The target is a DUF1292 domain-containing protein from Paenibacillaceae.

Target sequence: MEIVILEAQMSRDADGYVGTVRFEAKGHSQPYELTLHSKSGEDWGYSLLFYGKSGVESEIMAVEERLEEDDELFDKLVGAALESMNPEPS

Starting nanobody, numbered sequentially along the chain: QVQLQESGGGLVQPGSSLRLSCAASGFTFDDYYMHWVRQAPGKGPEWVSIISGDGSTTNYATSVKGRFSISRDNPSKTLYLQMNSLRPEDSAVYYCARDRIPSGRISTLIFTEAYRGQGTQVTVSS

Backbone model:
Amino acid sequence: MEIVILEAQMSRDADGYVGTVRFEAKGHSQPYELTLHSKSGEDWGYSLLFYGKSGVESEIMAVEERLEEDDELFDKLVGAALESMNPEPS
Amino acid sequence: QVQLQESGGGLVQPGSSLRLSCAASGFTFDDYYMHWVRQAPGKGPEWVSIISGDGSTTNYATSVKGRFSISRDNPSKTLYLQMNSLRPEDSAVYYCARDRIPSGRISTLIFTEAYRGQGTQVTVSS
Repeated sequence: MEIVILEAQMSRDADGYVGTVRFEAKGHSQPYELTLHSKSGEDWGYSLLFYGKSGVESEIMAVEERLEEDDELFDKLVGAALESMNPEPS
Repeated sequence: QVQLQESGGGLVQPGSSLRLSCAASGFTFDDYYMHWVRQAPGKGPEWVSIISGDGSTTNYATSVKGRFSISRDNPSKTLYLQMNSLRPEDSAVYYCARDRIPSGRISTLIFTEAYRGQGTQVTVSS
């Protein structure tokens, strides 16, 4: 399953971090939105949602399984959101 | 089987407050992170807030932080969302949602019909 990141953002305040990564899974019917949250920036929970419209539930369940099984992918998504807090000048 | 029933929505004016409730059954309520997710007509779902099983950890989307407060009452198996200073852009169906599996240390939500209620409509209009 090939994942393509579309957008990423992250913010932080006294209560911790909240971020969003929007991505496509190639071969799937719709993009996704992953909401990321952490108190310290070291342990990350997530909420996986369809992006833009309701979608195919078997497809989002496959993405969730991949996120649970693939730590490198999850770290890549978290990393993309964290990098957005310090964006490169355009 | 997971059962979640949201209530407390309504039609209110901008600046008003509402308190949403979610009655939970069919699972060990205390063991799960709980969430609020909202969806406006013609848009995708938007994550709103999370609370840990014991209520000690909460977080919010930046669009609602400082205005909304999530809480839970584990003896009554009820989740709450206090919404203050409501704006027209808060108008949506609000769903309470449960993590797919009991989480030890971190939350993992997949927002599908199996893990959410039917929703309660909040409309903020002048």

Every structure and every effect on binding here is a computational prediction rather than a measurement.

Trial 1 makes S107Y, F111R and T112Y, and the binder is predicted to bind far less avidly. In the starting design, our first parent, CDR3 residues Ser107 and Phe111 form backbone hydrogen bonds with the target's strand at Tyr46 and Leu48, while Thr112 rests against target Glu57. The variant cannot be placed reliably, so no single mutation can be blamed.

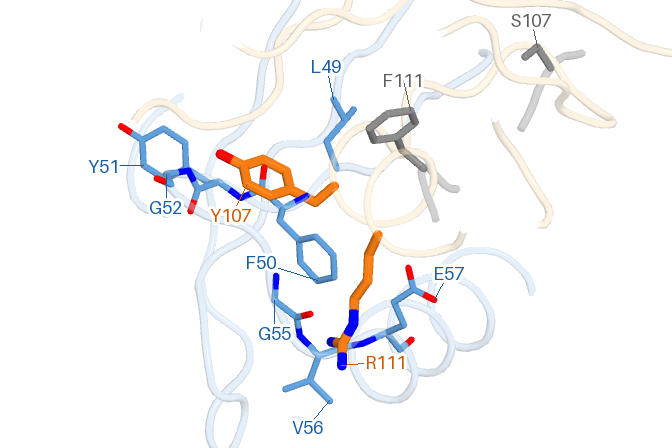
S107Y and F111R, overlaid on the parent's pose near target Leu49, Phe50 and Glu57, with old side chains gray, new ones orange and target residues blue. Only one of the repeated predictions is pictured each time, with dashes for its possible hydrogen bonds; the text goes by what most predictions agree on, which may be fewer bonds.

Trial 2 makes T112G alone, and the modelled binder holds on much more loosely. Glycine gives up nearly all of threonine's contact with Glu57 on the target's helix, suggesting that a side chain is useful here.

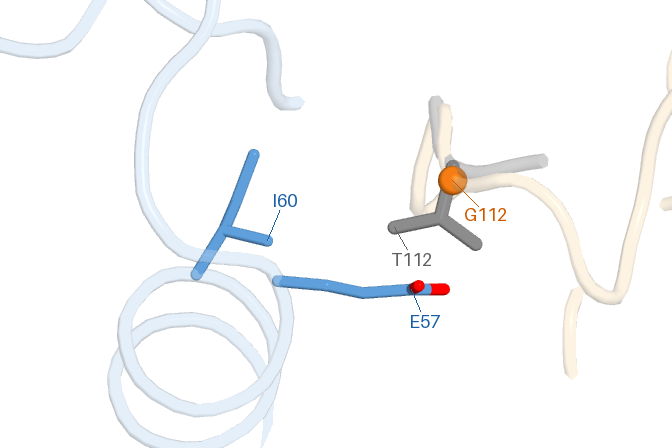
T112G beside target Glu57 and Ile60.

Once R100F, I106W and I110M are in the sequence in trial 3, predicted affinity is lower. Met110 keeps isoleucine's contacts, but Phe100 trades a salt bridge to target Glu64 for simple packing, and Trp106 touches target Trp44 without Asp43. The binder's Arg105 also loses its bridge to Asp43, so lost charge pairing may contribute.

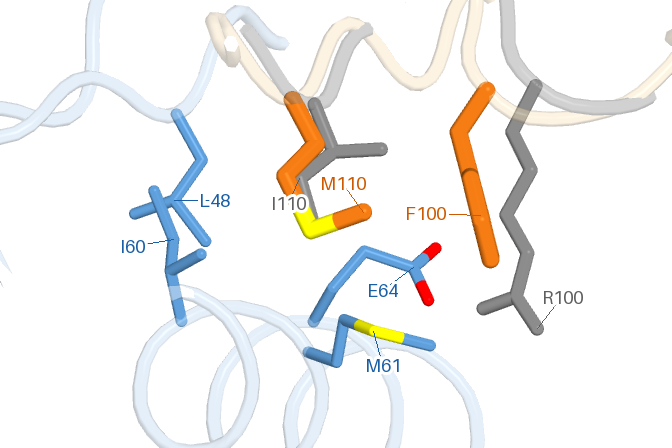
I110M and R100F near target Ile60, Met61 and Glu64.

Trial 4 sets I101G, L109F and E113P against the parent: weaker, by prediction. Phe109 preserves leucine's backbone bonds to target Tyr46 and Leu48, position 101 has no steady contact either way, and Pro113 largely leaves target Glu57. The binder's Arg105 again loses its salt bridge, but the cause of the drop is unclear.

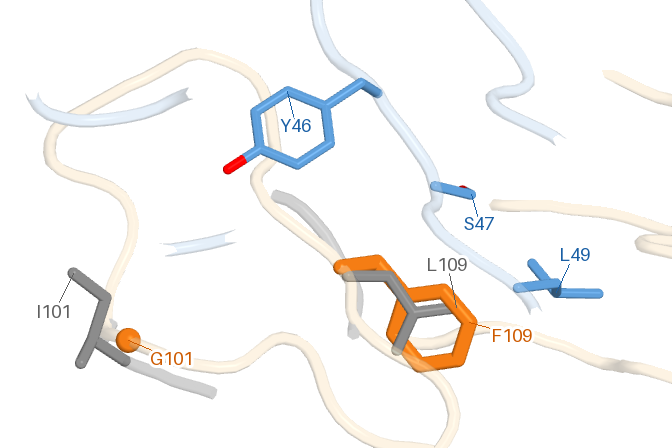
L109F and I101G, with target Tyr46, Ser47 and Leu49.

Relative to the parent, I110T in trial 5 is predicted to bind better. Isoleucine lies against the target's Ile60, Met61 and Glu64, and threonine keeps all but Met61. A smaller, polar side chain may sit comfortably beside the charged Glu64, though the contacts show no clear gain. This variant becomes the parent.

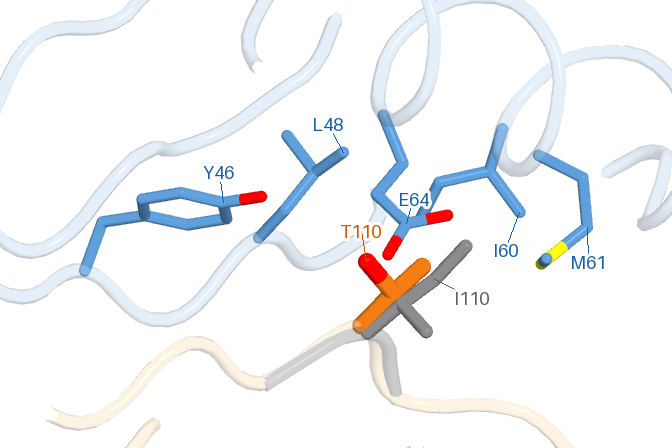
I110T beside target Ile60, Met61 and Glu64.

With R100L, F111L and T112I in trial 6, the binder is expected to bind about as before. Leu100 loses the salt bridge to target Glu64 but still touches it, and both Leu100 and Ile112 reach target Met61. Leu111 retains phenylalanine's strand contacts. New hydrophobic packing may offset the lost charge pair, and the parent stays.

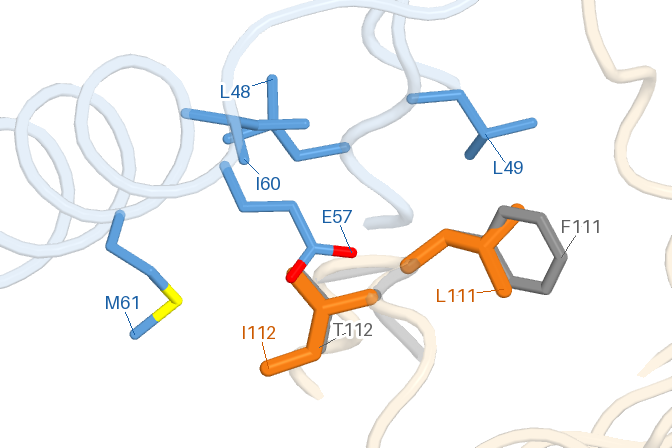
F111L and T112I near target Leu48, Leu49, Glu57 and Met61.

Trial 7 brings in N59Y, I101G and E113P, and the modelled binder binds more tightly. In CDR2, Asn59 touches only target Val18, whereas the larger tyrosine also reaches His37 and Ser38 and hydrogen-bonds to the Lys39 backbone. Pro113 gives up a hydrogen bond to target Glu57 but removes a negative charge from beside it, and Gly101 makes no steady contact.

Since I101G and E113P also appear in the weaker trial 4, Tyr59 is a plausible contributor, though it is not isolated. All three mutations carry forward.

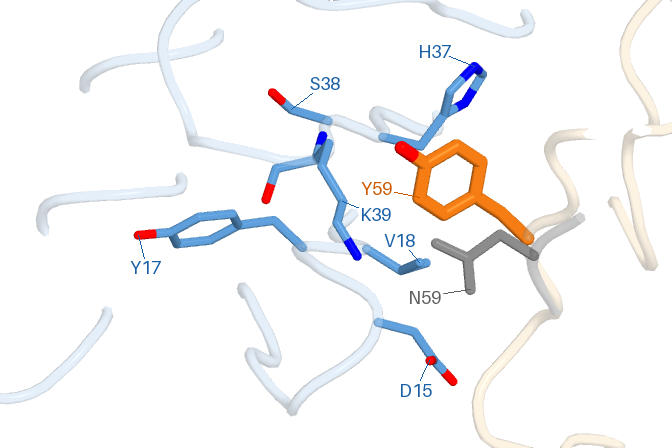
N59Y among target Val18, His37, Ser38 and Lys39.

With G55D, I106G and L109N in place for trial 8, computed affinity falls. The parent's Ile106 lies against target Asp43 and Trp44 and bonds to the Trp44 backbone, while glycine only grazes Trp44. Asn109 preserves leucine's contacts and position 55 has no steady ones, making Gly106 the likeliest culprit.

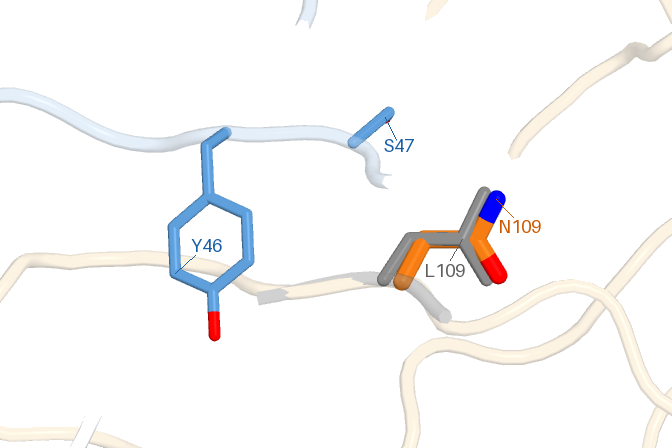
L109N beside target Tyr46 and Ser47.

Trial 9 compares I106G, S107Y and L109N with the parent: far weaker in the prediction. Gly106 has no lasting contact, and Tyr107 loses serine's hydrogen bond to target His37. The backbone bonds from Asn109 to target Tyr46 and from Phe111 to target Leu48 also go, suggesting that the strand pairing is partly unzipped.

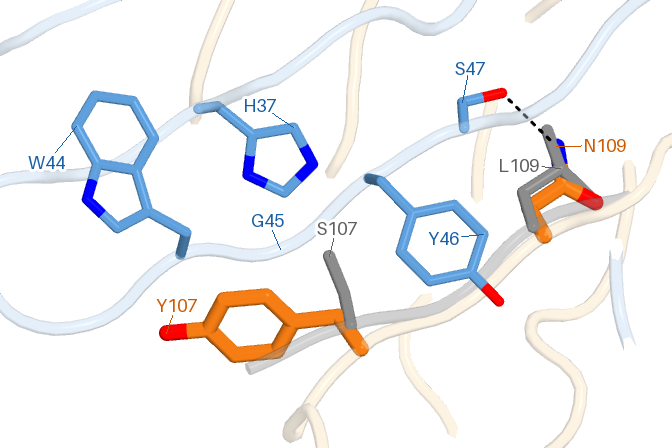
S107Y and L109N near target His37, Tyr46 and Ser47.

Next to the parent, trial 10's combination of Y59N, R105G and S107G is predicted to bind much worse. Asn59 only brushes the patch that tyrosine covers, and Gly107 has no hydroxyl for target His37. In this parent, Arg105 lies against the target's Tyr46 and Phe74, hydrogen-bonds to the Leu67 backbone and forms a salt bridge with Asp71. Glycine does none of that. Any of these losses could matter.

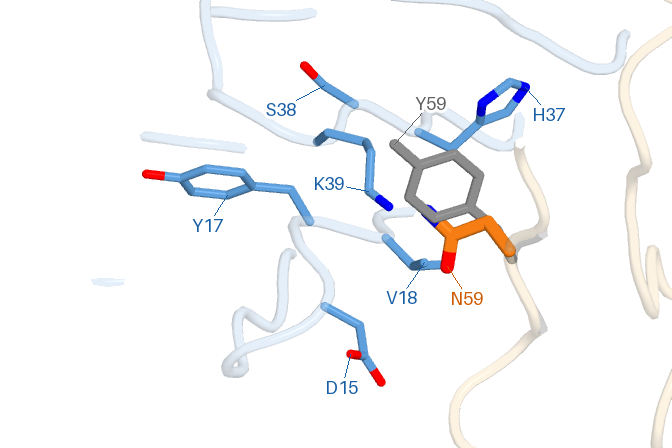
Y59N near target Val18, His37, Ser38 and Lys39.

Were the binder to take on trial 11's R100K, S107G and T108L, the expected result would be a loss of binding. Arg100 pairs with both Glu64 and Glu68 of the target, while lysine, lacking arginine's broad charged tip, keeps only Glu64. Gly107 again drops the bond to target His37, and Leu108 touches target Tyr46 as threonine does. The lost polar contacts are a plausible cause.

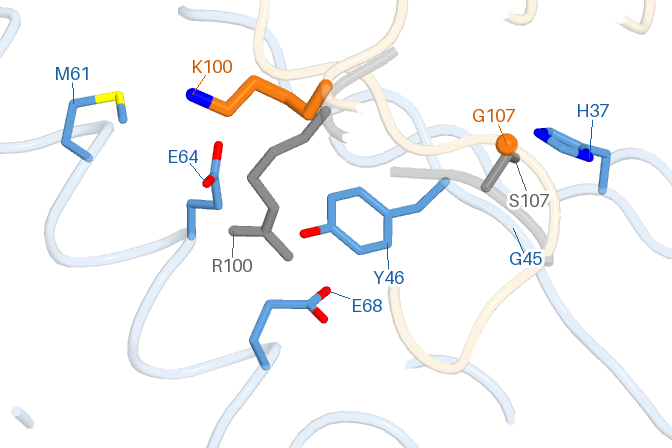
S107G and R100K with target His37, Tyr46, Glu64 and Glu68.

With S107Y alone in trial 12, the binder is predicted to bind far less avidly. Tyrosine keeps the backbone bond to target Tyr46 and presses against His37 and Gly45, but the His37 hydrogen bond disappears. The binder's neighboring Ile106 also lets go of target Trp44. The ring seems too bulky here, which fits trials 1 and 9.

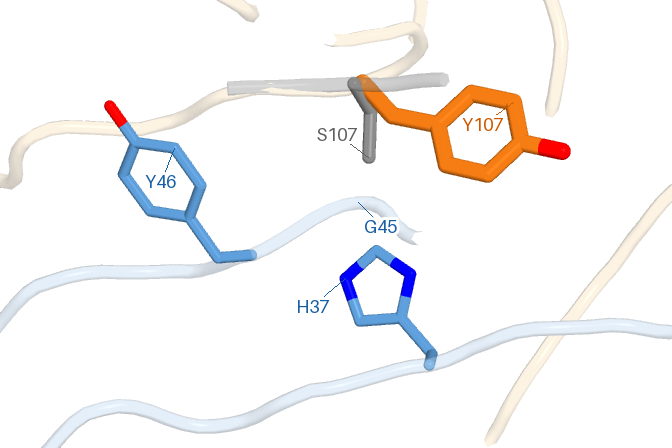
S107Y beside target His37, Gly45 and Tyr46.

Trial 13 introduces R100Y, T108G and L109T, and the modelled grip is much looser. Tyr100 hydrogen-bonds to target Glu64 but cannot replace arginine's salt bridges, and Gly108 scarcely reaches target Tyr46. Thr109 keeps leucine's contacts, so the other two mutations look more suspect.

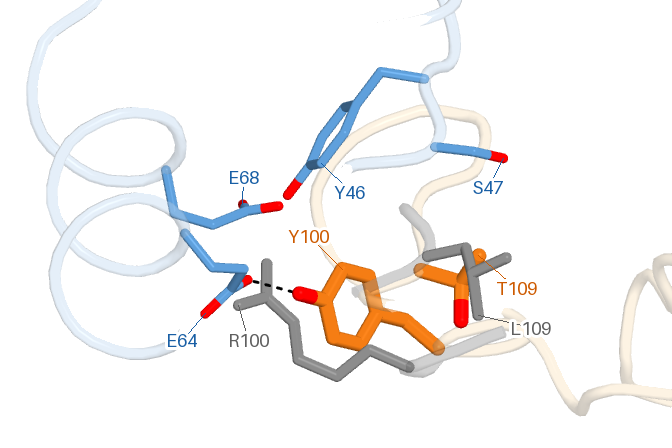
L109T and R100Y with target Tyr46, Ser47, Glu64 and Glu68.

Once R100Y, R105I and T112R enter the sequence in trial 14, predicted affinity is far lower. Tyr100 and Ile105 forfeit the salt bridges to the target's Glu64, Glu68 and Asp71. Arg112 might seem a natural partner for target Glu57, yet it makes only glancing contact where threonine sits against it.

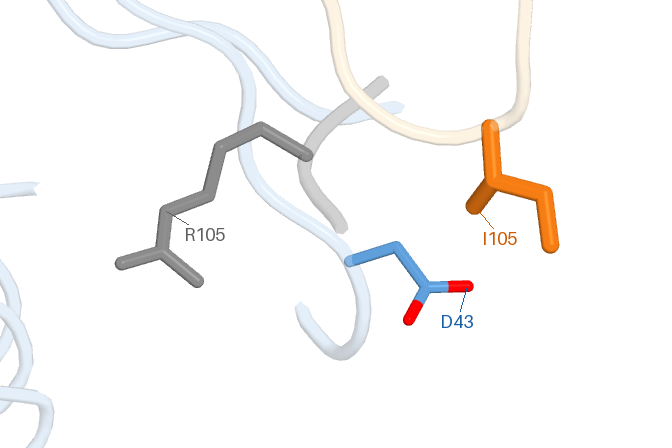
R105I near target Asp43, with the parent overlaid on the variant's pose.

Trial 15 puts I106G alone against the parent: weaker predicted binding. Packing against target Asp43 and Trp44 mostly vanishes, along with the backbone bond to Trp44. Isoleucine may steady the backbone for that bond in a way flexible glycine cannot. This mutation could account for trial 8's decline.

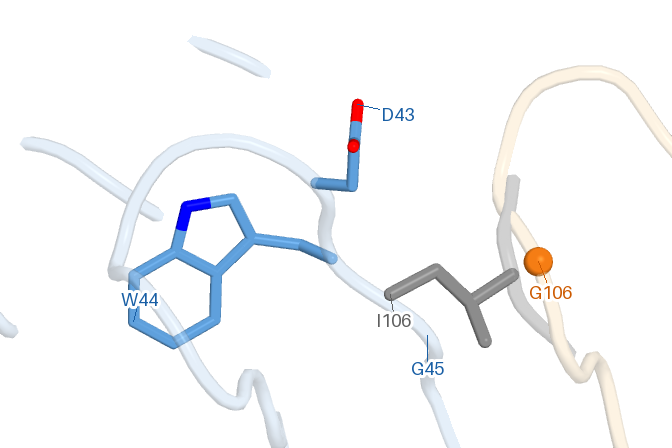
I106G beside target Asp43, Trp44 and Gly45.

Relative to the parent, D99N in trial 16 is computed to bind far worse. Neither side chain has a steady target contact, so direct interactions don't explain it. However, the binder's Ser103 loses its hydrogen bond to target Glu68, and Ile106 loses its hold on target Trp44. Asp99 may help shape CDR3 from within.

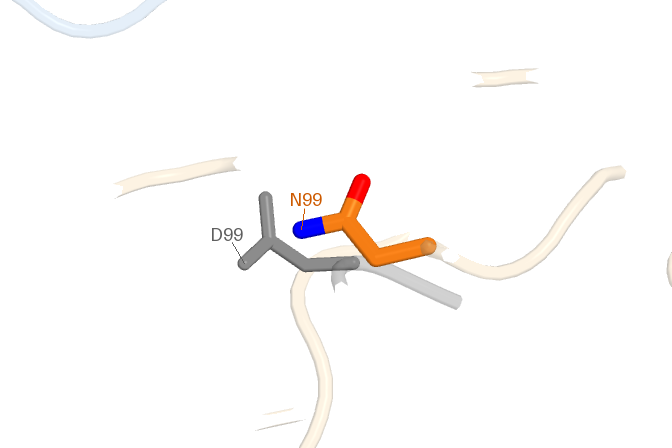
D99N, with no target residue close enough to draw.

When the binder takes on H35Q, L109N and T110I in trial 17, the predicted result is improved binding. In CDR1, Gln35 keeps histidine's hydrogen bond to target Ser47, while Asn109 preserves the strand pairing. Ile110 gives up threonine's hydrogen bond to target Glu64 and regains Met61. Nearby, Ser107 adds a hydrogen bond to the target's Tyr46 backbone, and Thr108 reaches target Glu68.

No one mutation can take the credit, especially as threonine outperforms isoleucine at 110 in trial 5. All three are kept, giving the best design overall, with far better predicted binding than the start. It carries H35Q, N59Y, I101G, L109N and E113P, with position 110 back to its original isoleucine.

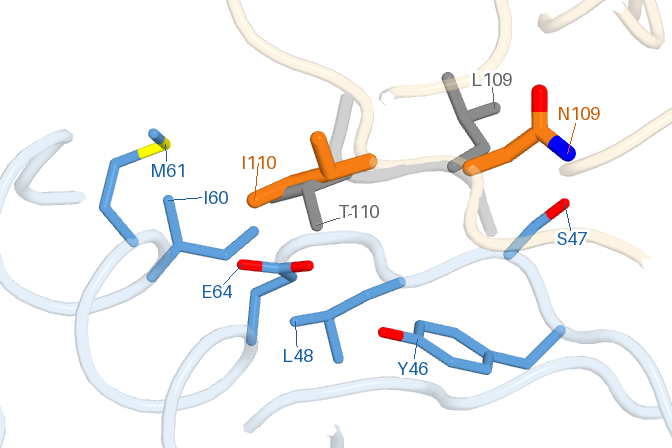
T110I and L109N with target Tyr46, Ser47, Leu48, Ile60, Met61 and Glu64.

Final sequence: QVQLQESGGGLVQPGSSLRLSCAASGFTFDDYYMQWVRQAPGKGPEWVSIISGDGSTTYYATSVKGRFSISRDNPSKTLYLQMNSLRPEDSAVYYCARDRGPSGRISTNIFTPAYRGQGTQVTVSS

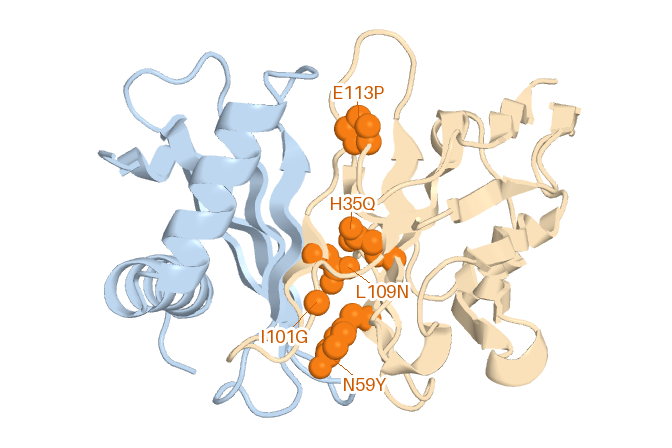
The whole final complex, with the target pale blue, the binder pale orange and side chains that differ from the start as orange spheres.

Against this target, the predictions favor a CDR3 whose backbone at 106, 107, 109 and 111 pairs with the target's Trp44, Tyr46 and Leu48. They prefer a substantial side chain such as isoleucine at 106 and a small serine at 107 that bonds to target His37. Position 109 can keep its backbone bonds with several different side chains.

Around that pairing, they favor arginines at 100 and 105 facing the target's acidic Glu64, Glu68 and Asp71, isoleucine or threonine at 110 against its helix, and threonines at 108 and 112 against its Tyr46 and Glu57. Outside CDR3, the binder's Tyr59 covers the target patch around Val18 and His37, while framework Pro45 and Trp47 rest against target Leu49.

The changes to avoid, by these predictions, are tyrosine at 107, glycine at 106 or 112, and even the modest swap of Asp99 for asparagine. Giving up the arginine salt bridges without compensating contacts also looks costly, though that evidence comes only from combined mutations.